Client: The target is a SnoaL-like domain-containing protein, with this sequence: MTAKELVKDFYKSNAFLDSKLLDIYMHADVSLDWNSSKGFIQMNKEEMVKIIDQMSKAYHSSRIYITHLLEDNNKITVRYNHYVKTIENPREEMILANFMVIWEIKDEKLYRGFQMSQLS
The starting binder is a nanobody: QVQLVESGGGLVQAGGSLRLSCAASGSISNMIEVGWYRQAPGKQREVVATSYFGYFTFYADSVKGRFTISRDNDKNTVDLQMNNLKPEDTADYYCRAVRGSPRGRSTDYWGQGTQVTVSS

In silico complex, binder last:
């Protein structure tokens, strides 16, 4: 699986609602730096598991719409929109944010992420 | 339409504690953001604490470690526990809720406010 295919597969997976899937995609020493509209967040793998576990309690569906997927050497850039439906209002889809992220790949896993988002 | 009503404000000595509560007249489950803002006399309204996506919490630097936001979707309430209060915390405190939509943020709800005065 190429680096580009690995990243695409991750964002199309159910990993955003099922933390058990993270081991398929994430390096054990993964980190994500995220500049959001509300502030800076840095996450390791354990923190990602906690976030996904809490998201699964609030949302019954998660849909990633990839607009761009670009590769330059060992770096993959993804621009995507993240949509969810809540368990309590499952007929109403809402957007969480629009994202852009650069992933660095190591040992065929996502290793370092650098993410920005807007509207959240 | 959702109405937000704040309670719990009052006069407190420096070093004391207060708990503010925001009661919503309808469901807050589909709110992309719920939180607390404040406005001191002669100053612009500023963010204090927000619960974003139900799981990401953001605190102003001036209140980190002293204030805790909590959300109860069953009771449709958003509370702000304020500990170790300082005279600088004197302000009108406002509850805010933002409804999400497929295109972003659709409706912005504000309460009428509750006054907090911290005497030295």
């Amino acid at each position: 699986m190429t680096a580009k295919e690995l990243v695409k597969d991750f964002y199309k997976s159910n990993a955003f609602l099922d933390s058990k899937l993270l081991d398929i995609y994430m390096h054990a020493d993964v980190s994500l730096d995220w500049n959001s509209s509300k502030g800076f967040i840095q996450m390791n793998k354990e923190e990602m598991v906690k976030i996904i576990d809490q998201m699964s309690k609030a949302y019954h569906s998660s849909r990633i719409y990839i607009t761009h997927l670009l590769e330059d050497n060992n770096k993959i850039t993804v621009r995507y929109n993240h949509y969810v439906k809540t368990i309590e209002n499952p007929r109403e889809e809402m957007i969480l944010a629009n994202f852009m992220v650069i992933w660095e790949i190591k040992d065929e896993k996502l290793y370092r992420g650098f993410q920005m988002s807007q509207l959240s | 339409q959702v109405q937000l009503v704040e309670s719990g404000g009052g006069l407190v000595q420096a070093g004391g504690s207060l708990r503010l509560s925001c009661a919503a007249s309808g469901s807050i489950s589909n709110m992309i953001e719920v939180g607390w803002y404040r406005q001191a006399p002669g100053k612009q309204r500023e963010v204090v604490a927000t619960s974003y996506f139900g799981y990401f919490t953001f605190y102003a630097d001036s209140v980190k470690g002293r204030f805790t936001i909590s959300r109860d979707n069953d009771k449709n309430t958003v509370d702000l526990q304020m500990n170790n209060l300082k005279p600088e915390d004197t302000a009108d405190y406002y509850c805010r809720a933002v409804r999400g939509s497929p295109r972003g943020r659709s409706t912005d709800y504000w309460g009428q406010g509750t006054q907090v005065t911290v005497s030295s």
What is the site like?

Consultant: The target offers hydrophobic side chains, including Trp34, Ile41 and Leu96 on strands and Ile51 on a helix, alongside charged loop residues Lys38, Glu88 and Glu92. Numbering is sequential along each chain, with no antibody scheme. All structures and binding effects here are computed, not measured.

Client: Does F58I hold the target more firmly than the starting sequence does?

Consultant: No, less firmly, by prediction. Phe58 in CDR2 lies against target Lys38, Gly39 and Ile41. With isoleucine there is no reliable pose, perhaps because that surface needs a flat ring.

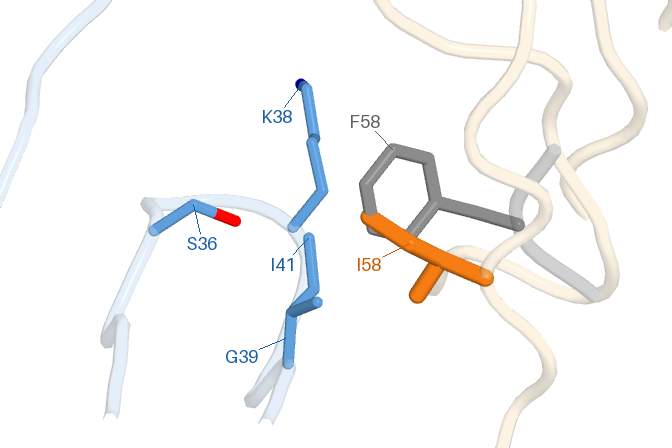
F58I near target Lys38, Gly39 and Ile41, with the old side chain gray, the new one orange and target residues blue. Only one of the repeated predictions is pictured each time, with dashes for its possible hydrogen bonds; a bond that most other predictions lack is treated as absent in the text.

Client: After I32V, does the binder attach better?

Consultant: No, it is predicted to attach less well. Ile32 in CDR1 only grazes target Ile95, Leu96 and Ser120, yet shortening it leaves the pose uncertain. Such light contacts do not explain the loss.

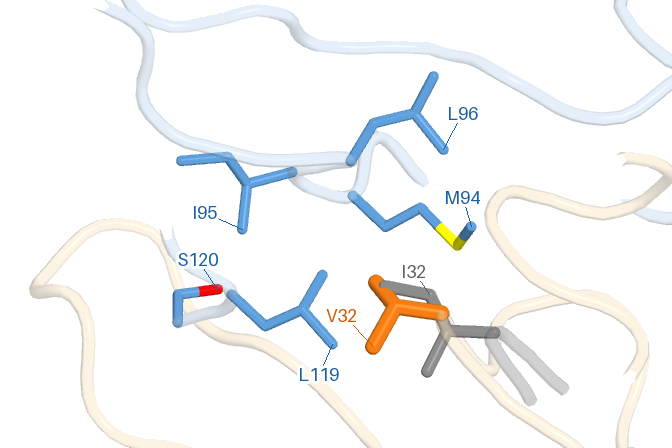
I32V beside target Ile95, Leu96 and Ser120.

Client: Would F56W/R105S disrupt binding?

Consultant: Yes, predicted binding is disrupted. Phe56 in CDR2 nestles against target Trp34, Ile41 and Ile51. Arg105 in CDR3 hydrogen-bonds to the target's Leu119 backbone, though it sits near the like-charged Lys38. This candidate has no dependable pose, and either edit could be responsible.

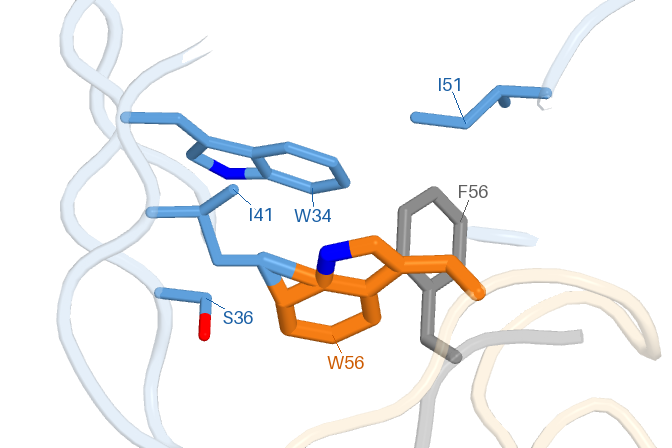
F56W among target Trp34, Ile41 and Ile51.

Client: Would you expect Y55I/G100S to loosen the hold?

Consultant: No, it is predicted to tighten it. In CDR2, Tyr55 touches target Gln54, while isoleucine also reaches Met55. In CDR3, Gly100 brushes target Met94, while serine hydrogen-bonds to the Ile95 backbone. Both plausibly help, though binder Ser29 loses its hydrogen bond to Glu88. This candidate becomes the parent sequence, the base for further edits.

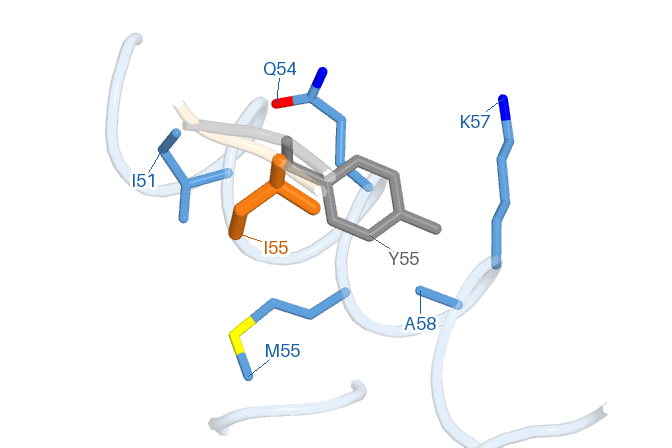
Y55I beside target Ile51, Gln54 and Met55.

Client: Does S29P make a stronger or weaker binder?

Consultant: Stronger, as modelled, so it is kept. Ser29 in CDR1 touches target Glu88 and hydrogen-bonds to Asn89; proline rests against Thr86 and Glu88. Binder Ser27 and Asn30 gain hydrogen bonds to Asn89, and Asn30 also to Thr86, suggesting that proline's rigidity positions its neighbours.

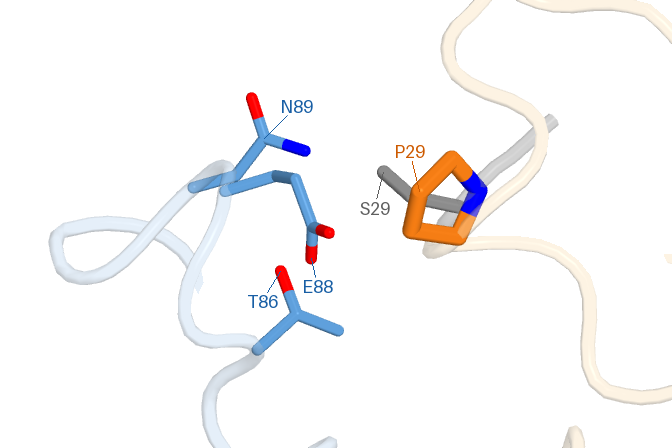
S29P beside target Thr86, Glu88 and Asn89.

Client: Is I55M beneficial, detrimental or neutral?

Consultant: Strongly detrimental, by prediction. Both side chains meet target Gln54 and Met55, while framework Asn73 loses its hydrogen bond to target Glu88. The local contacts do not explain the drop; methionine's flexibility may contribute.

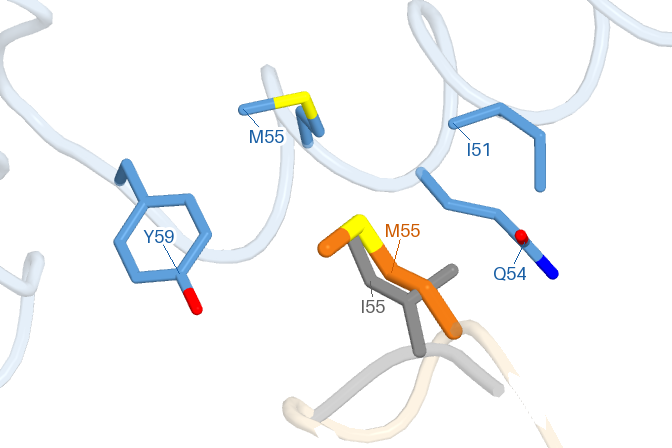
I55M against target Gln54 and Met55.

Client: Does G54W/S100Y hold the target more firmly than the parent sequence does?

Consultant: No, the computed hold is far weaker. Gly54 in CDR2 skims target Tyr59, whereas tryptophan meets Gln54, Met55 and Tyr59. Tyr100 trades serine's Ile95 hydrogen bond for contact with target Leu119. The pose shifts and binder Pro29 loses its contacts, so bulk at either position may displace the nanobody.

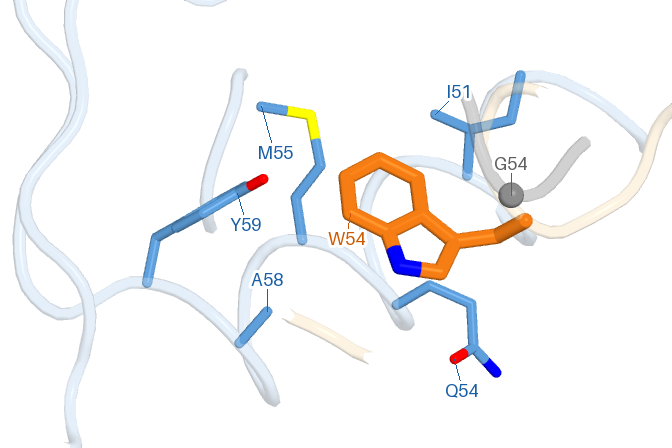
G54W near target Gln54, Met55 and Tyr59, with the old binder laid onto the new pose.

Client: Is attachment better after E33D?

Consultant: No, it is predicted to be much poorer. Aspartate keeps the salt bridge that Glu33 in CDR1 makes with target Lys38, but binder Ser27 and Asn30 lose hydrogen bonds to Asn89, and Asn30 to Glu92. The shorter side chain may pull the loop out of place.

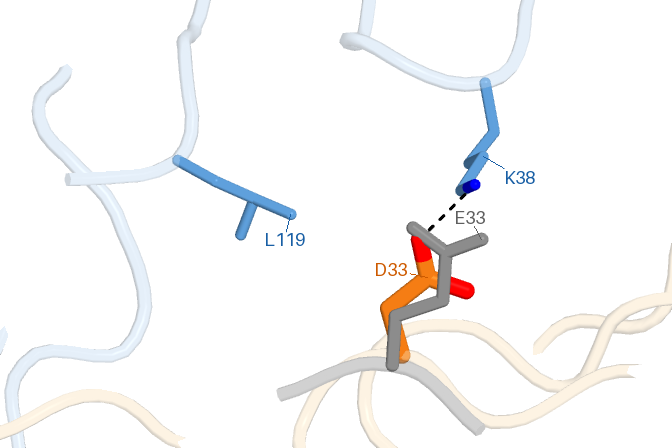
E33D beside target Lys38 and Leu119.

Client: Would I32F/F53V disrupt binding?

Consultant: Yes, severely in the prediction. Ile32 now contacts target Leu96 and Leu119, and Phe53 in CDR2 sits among Trp34, Leu96, Ala97 and Phe99. No trustworthy pose emerges for this candidate. Crowding at 32 or a cavity at 53 could be the cause.

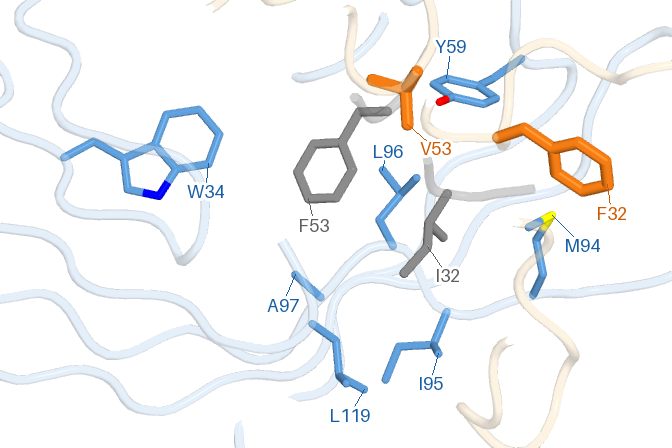
I32F/F53V near target Trp34, Leu96, Ala97 and Leu119.

Client: Should S106Y loosen the hold?

Consultant: No, the predicted hold is about the same. Ser106 in CDR3 hardly reaches target Leu119 and Ser120. Tyrosine leans on Ser120, but binder Asn30 loses Met94 and Ile32 loses Leu119, possibly cancelling the gain. The parent sequence stays.

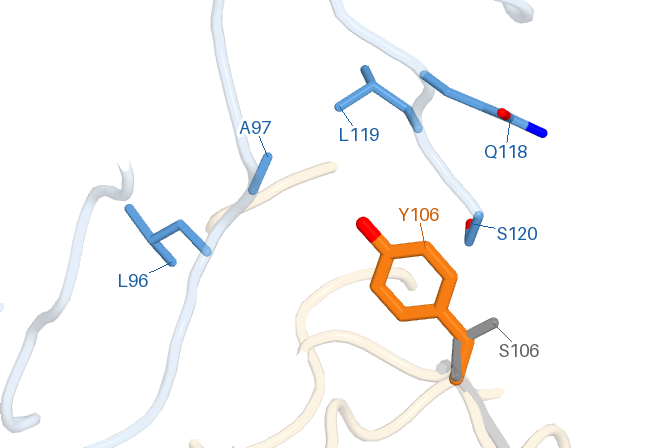
S106Y near target Leu119 and Ser120.

Client: With Y52L, is the binder stronger or weaker?

Consultant: Stronger, by prediction, and the edit is carried forward. Tyr52 in CDR2 contacts target Lys38; leucine adds Trp34. Binder Ile55 also gains Ile51, and Phe56 gains Met43. The smaller side chain probably lets the loop settle into the hydrophobic patch.

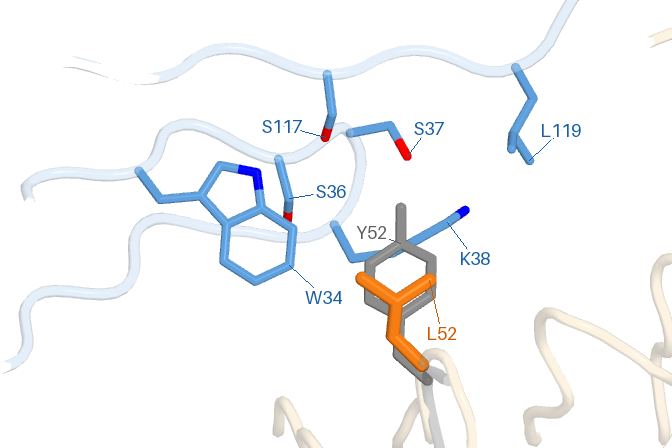
Y52L beside target Trp34 and Lys38.

Client: Which label fits R96W: beneficial, detrimental or neutral?

Consultant: Detrimental, as computed. Arg96 in CDR3 lies close to target Lys38, and tryptophan replaces that like-charge pairing with packing. That sounds favorable, so the contacts leave the outcome unexplained.

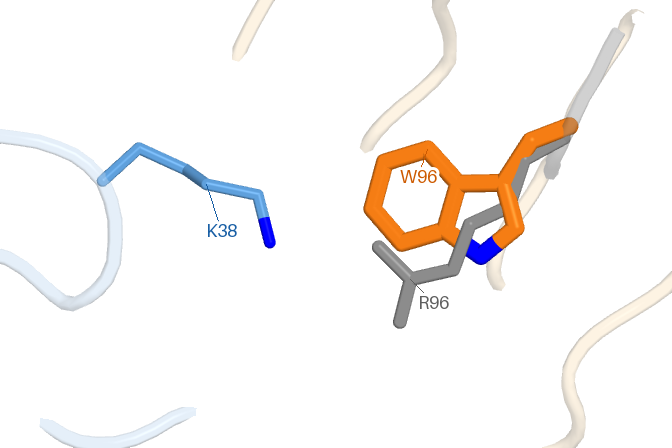
R96W beside target Lys38.

Client: Is the target held more firmly with R99H?

Consultant: No, far less firmly in the model. Arg99 in CDR3 forms a salt bridge with target Glu92. Histidine, shorter and mostly uncharged, makes no lasting contact, and binder Asn73 loses its bond to Glu88. Reach and charge both seem relevant.

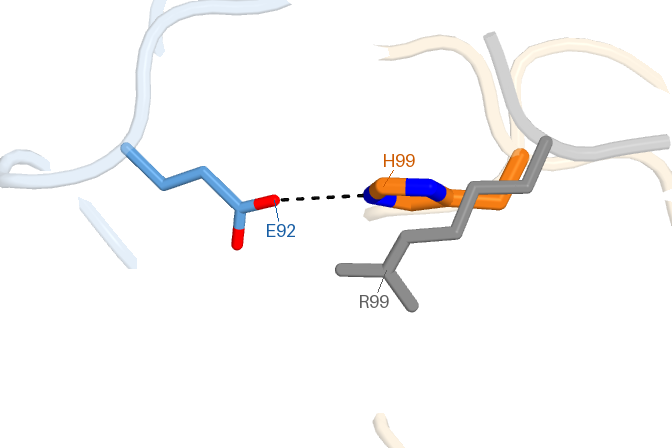
R99H near target Glu92.

Client: Does F53Y improve attachment?

Consultant: No, predicted attachment is about as before, so Phe53 stays. Tyrosine retains target Trp34, Leu96 and the backbone-mediated bond to Tyr59, and adds a hydrogen bond to the Leu96 backbone. Losing Phe99, along with some packing by binder Leu52 and Ile55, may offset that.

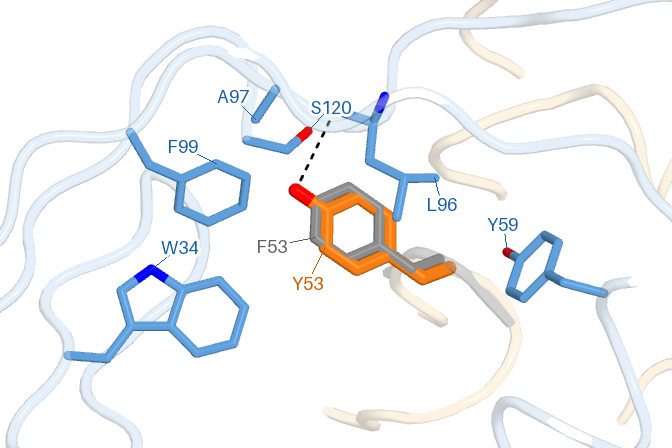
F53Y among target Trp34, Tyr59, Leu96 and Phe99.

Client: Would P29S/L52F disrupt binding?

Consultant: Yes, predicted binding suffers badly. Ser29 regains its bond to target Asn89, but it and binder Asn30 both let go of Thr86. Phe52 keeps Lys38 and exchanges Trp34 for Ile41. Their shares are unclear, though both edits remove residues that helped individually.

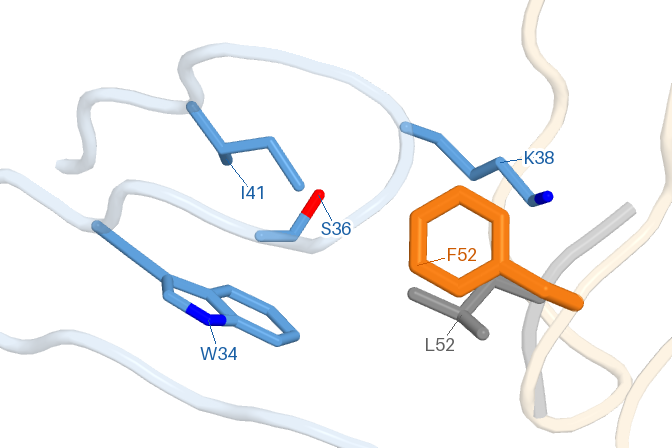
L52F near target Trp34, Lys38 and Ile41.

Client: Do you expect P29H/S100G to loosen the hold?

Consultant: Yes, the modelled hold loosens. His29 keeps target Glu88 but loses Thr86, while Gly100 gives up serine's hydrogen bond and only brushes Ile95. Either loss could matter.

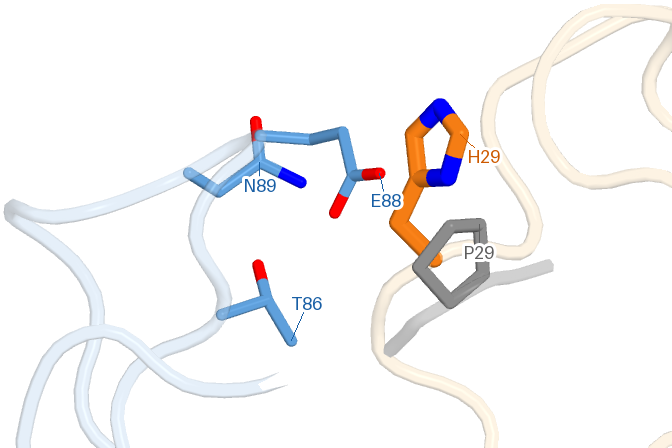
P29H beside target Thr86, Glu88 and Asn89.

Client: Does G54S give a stronger or weaker binder?

Consultant: Neither; the prediction is comparable, and the edit is not kept. Glycine grazes target Tyr59, and serine grazes Ala58 too. Binder Phe53 gains Leu119 while Leu52 loses Trp34, apparently an even trade.

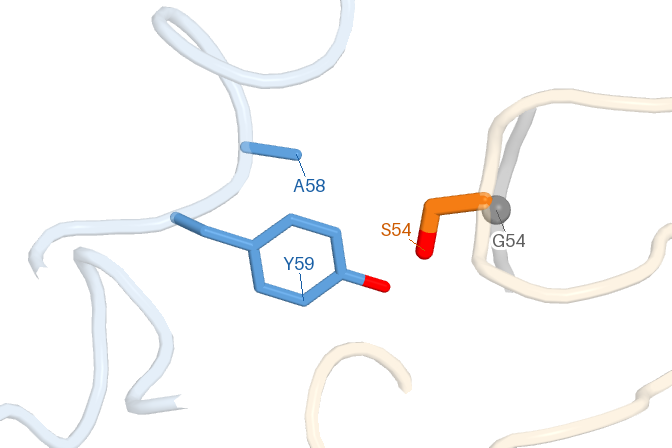
G54S near target Ala58 and Tyr59.

Client: Which design comes out best?

Consultant: The one carrying S29P/Y52L/Y55I/G100S, with a confidently modelled interface and far better predicted binding than the start: QVQLVESGGGLVQAGGSLRLSCAASGSIPNMIEVGWYRQAPGKQREVVATSLFGIFTFYADSVKGRFTISRDNDKNTVDLQMNNLKPEDTADYYCRAVRSSPRGRSTDYWGQGTQVTVSS

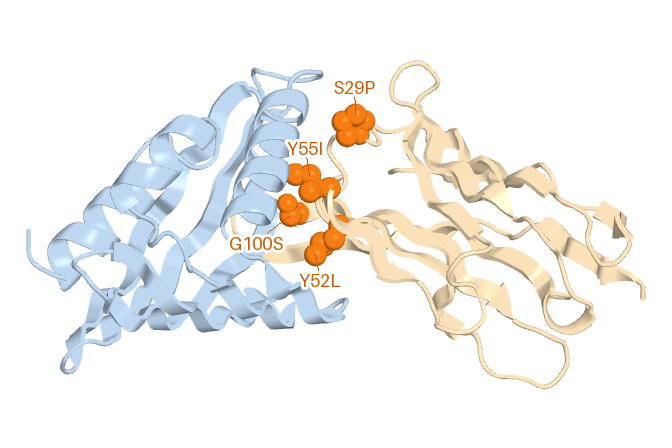
The final complex, with the target pale blue, the binder pale orange and side chains that differ from the start as orange spheres.

Client: What does this target want from a binder?

Consultant: The predictions favor a hydrophobic CDR2 over the target's Trp34 patch and nearby helix: leucine at 52, an aromatic ring at 53, isoleucine at 55 and phenylalanine at 58. Phe56 belongs to that patch too, though it is never changed alone.

In CDR1, they favor Pro29, with Ser27 and Asn30 bonding to target Asn89, and Ile32 against Leu96. The charged partners are long ones: binder Glu33 for target Lys38, and Arg99 for Glu92. Ser100 supplies a hydrogen bond to the target's Ile95 backbone.

They argue against shortening binder residues 32, 33 or 99, and against aromatics at 52, methionine at 55 or tryptophan at 96. Large rings at 54 and 100 fare poorly together. Extra contacts alone do not ensure better predicted binding, since a local gain often costs contacts elsewhere.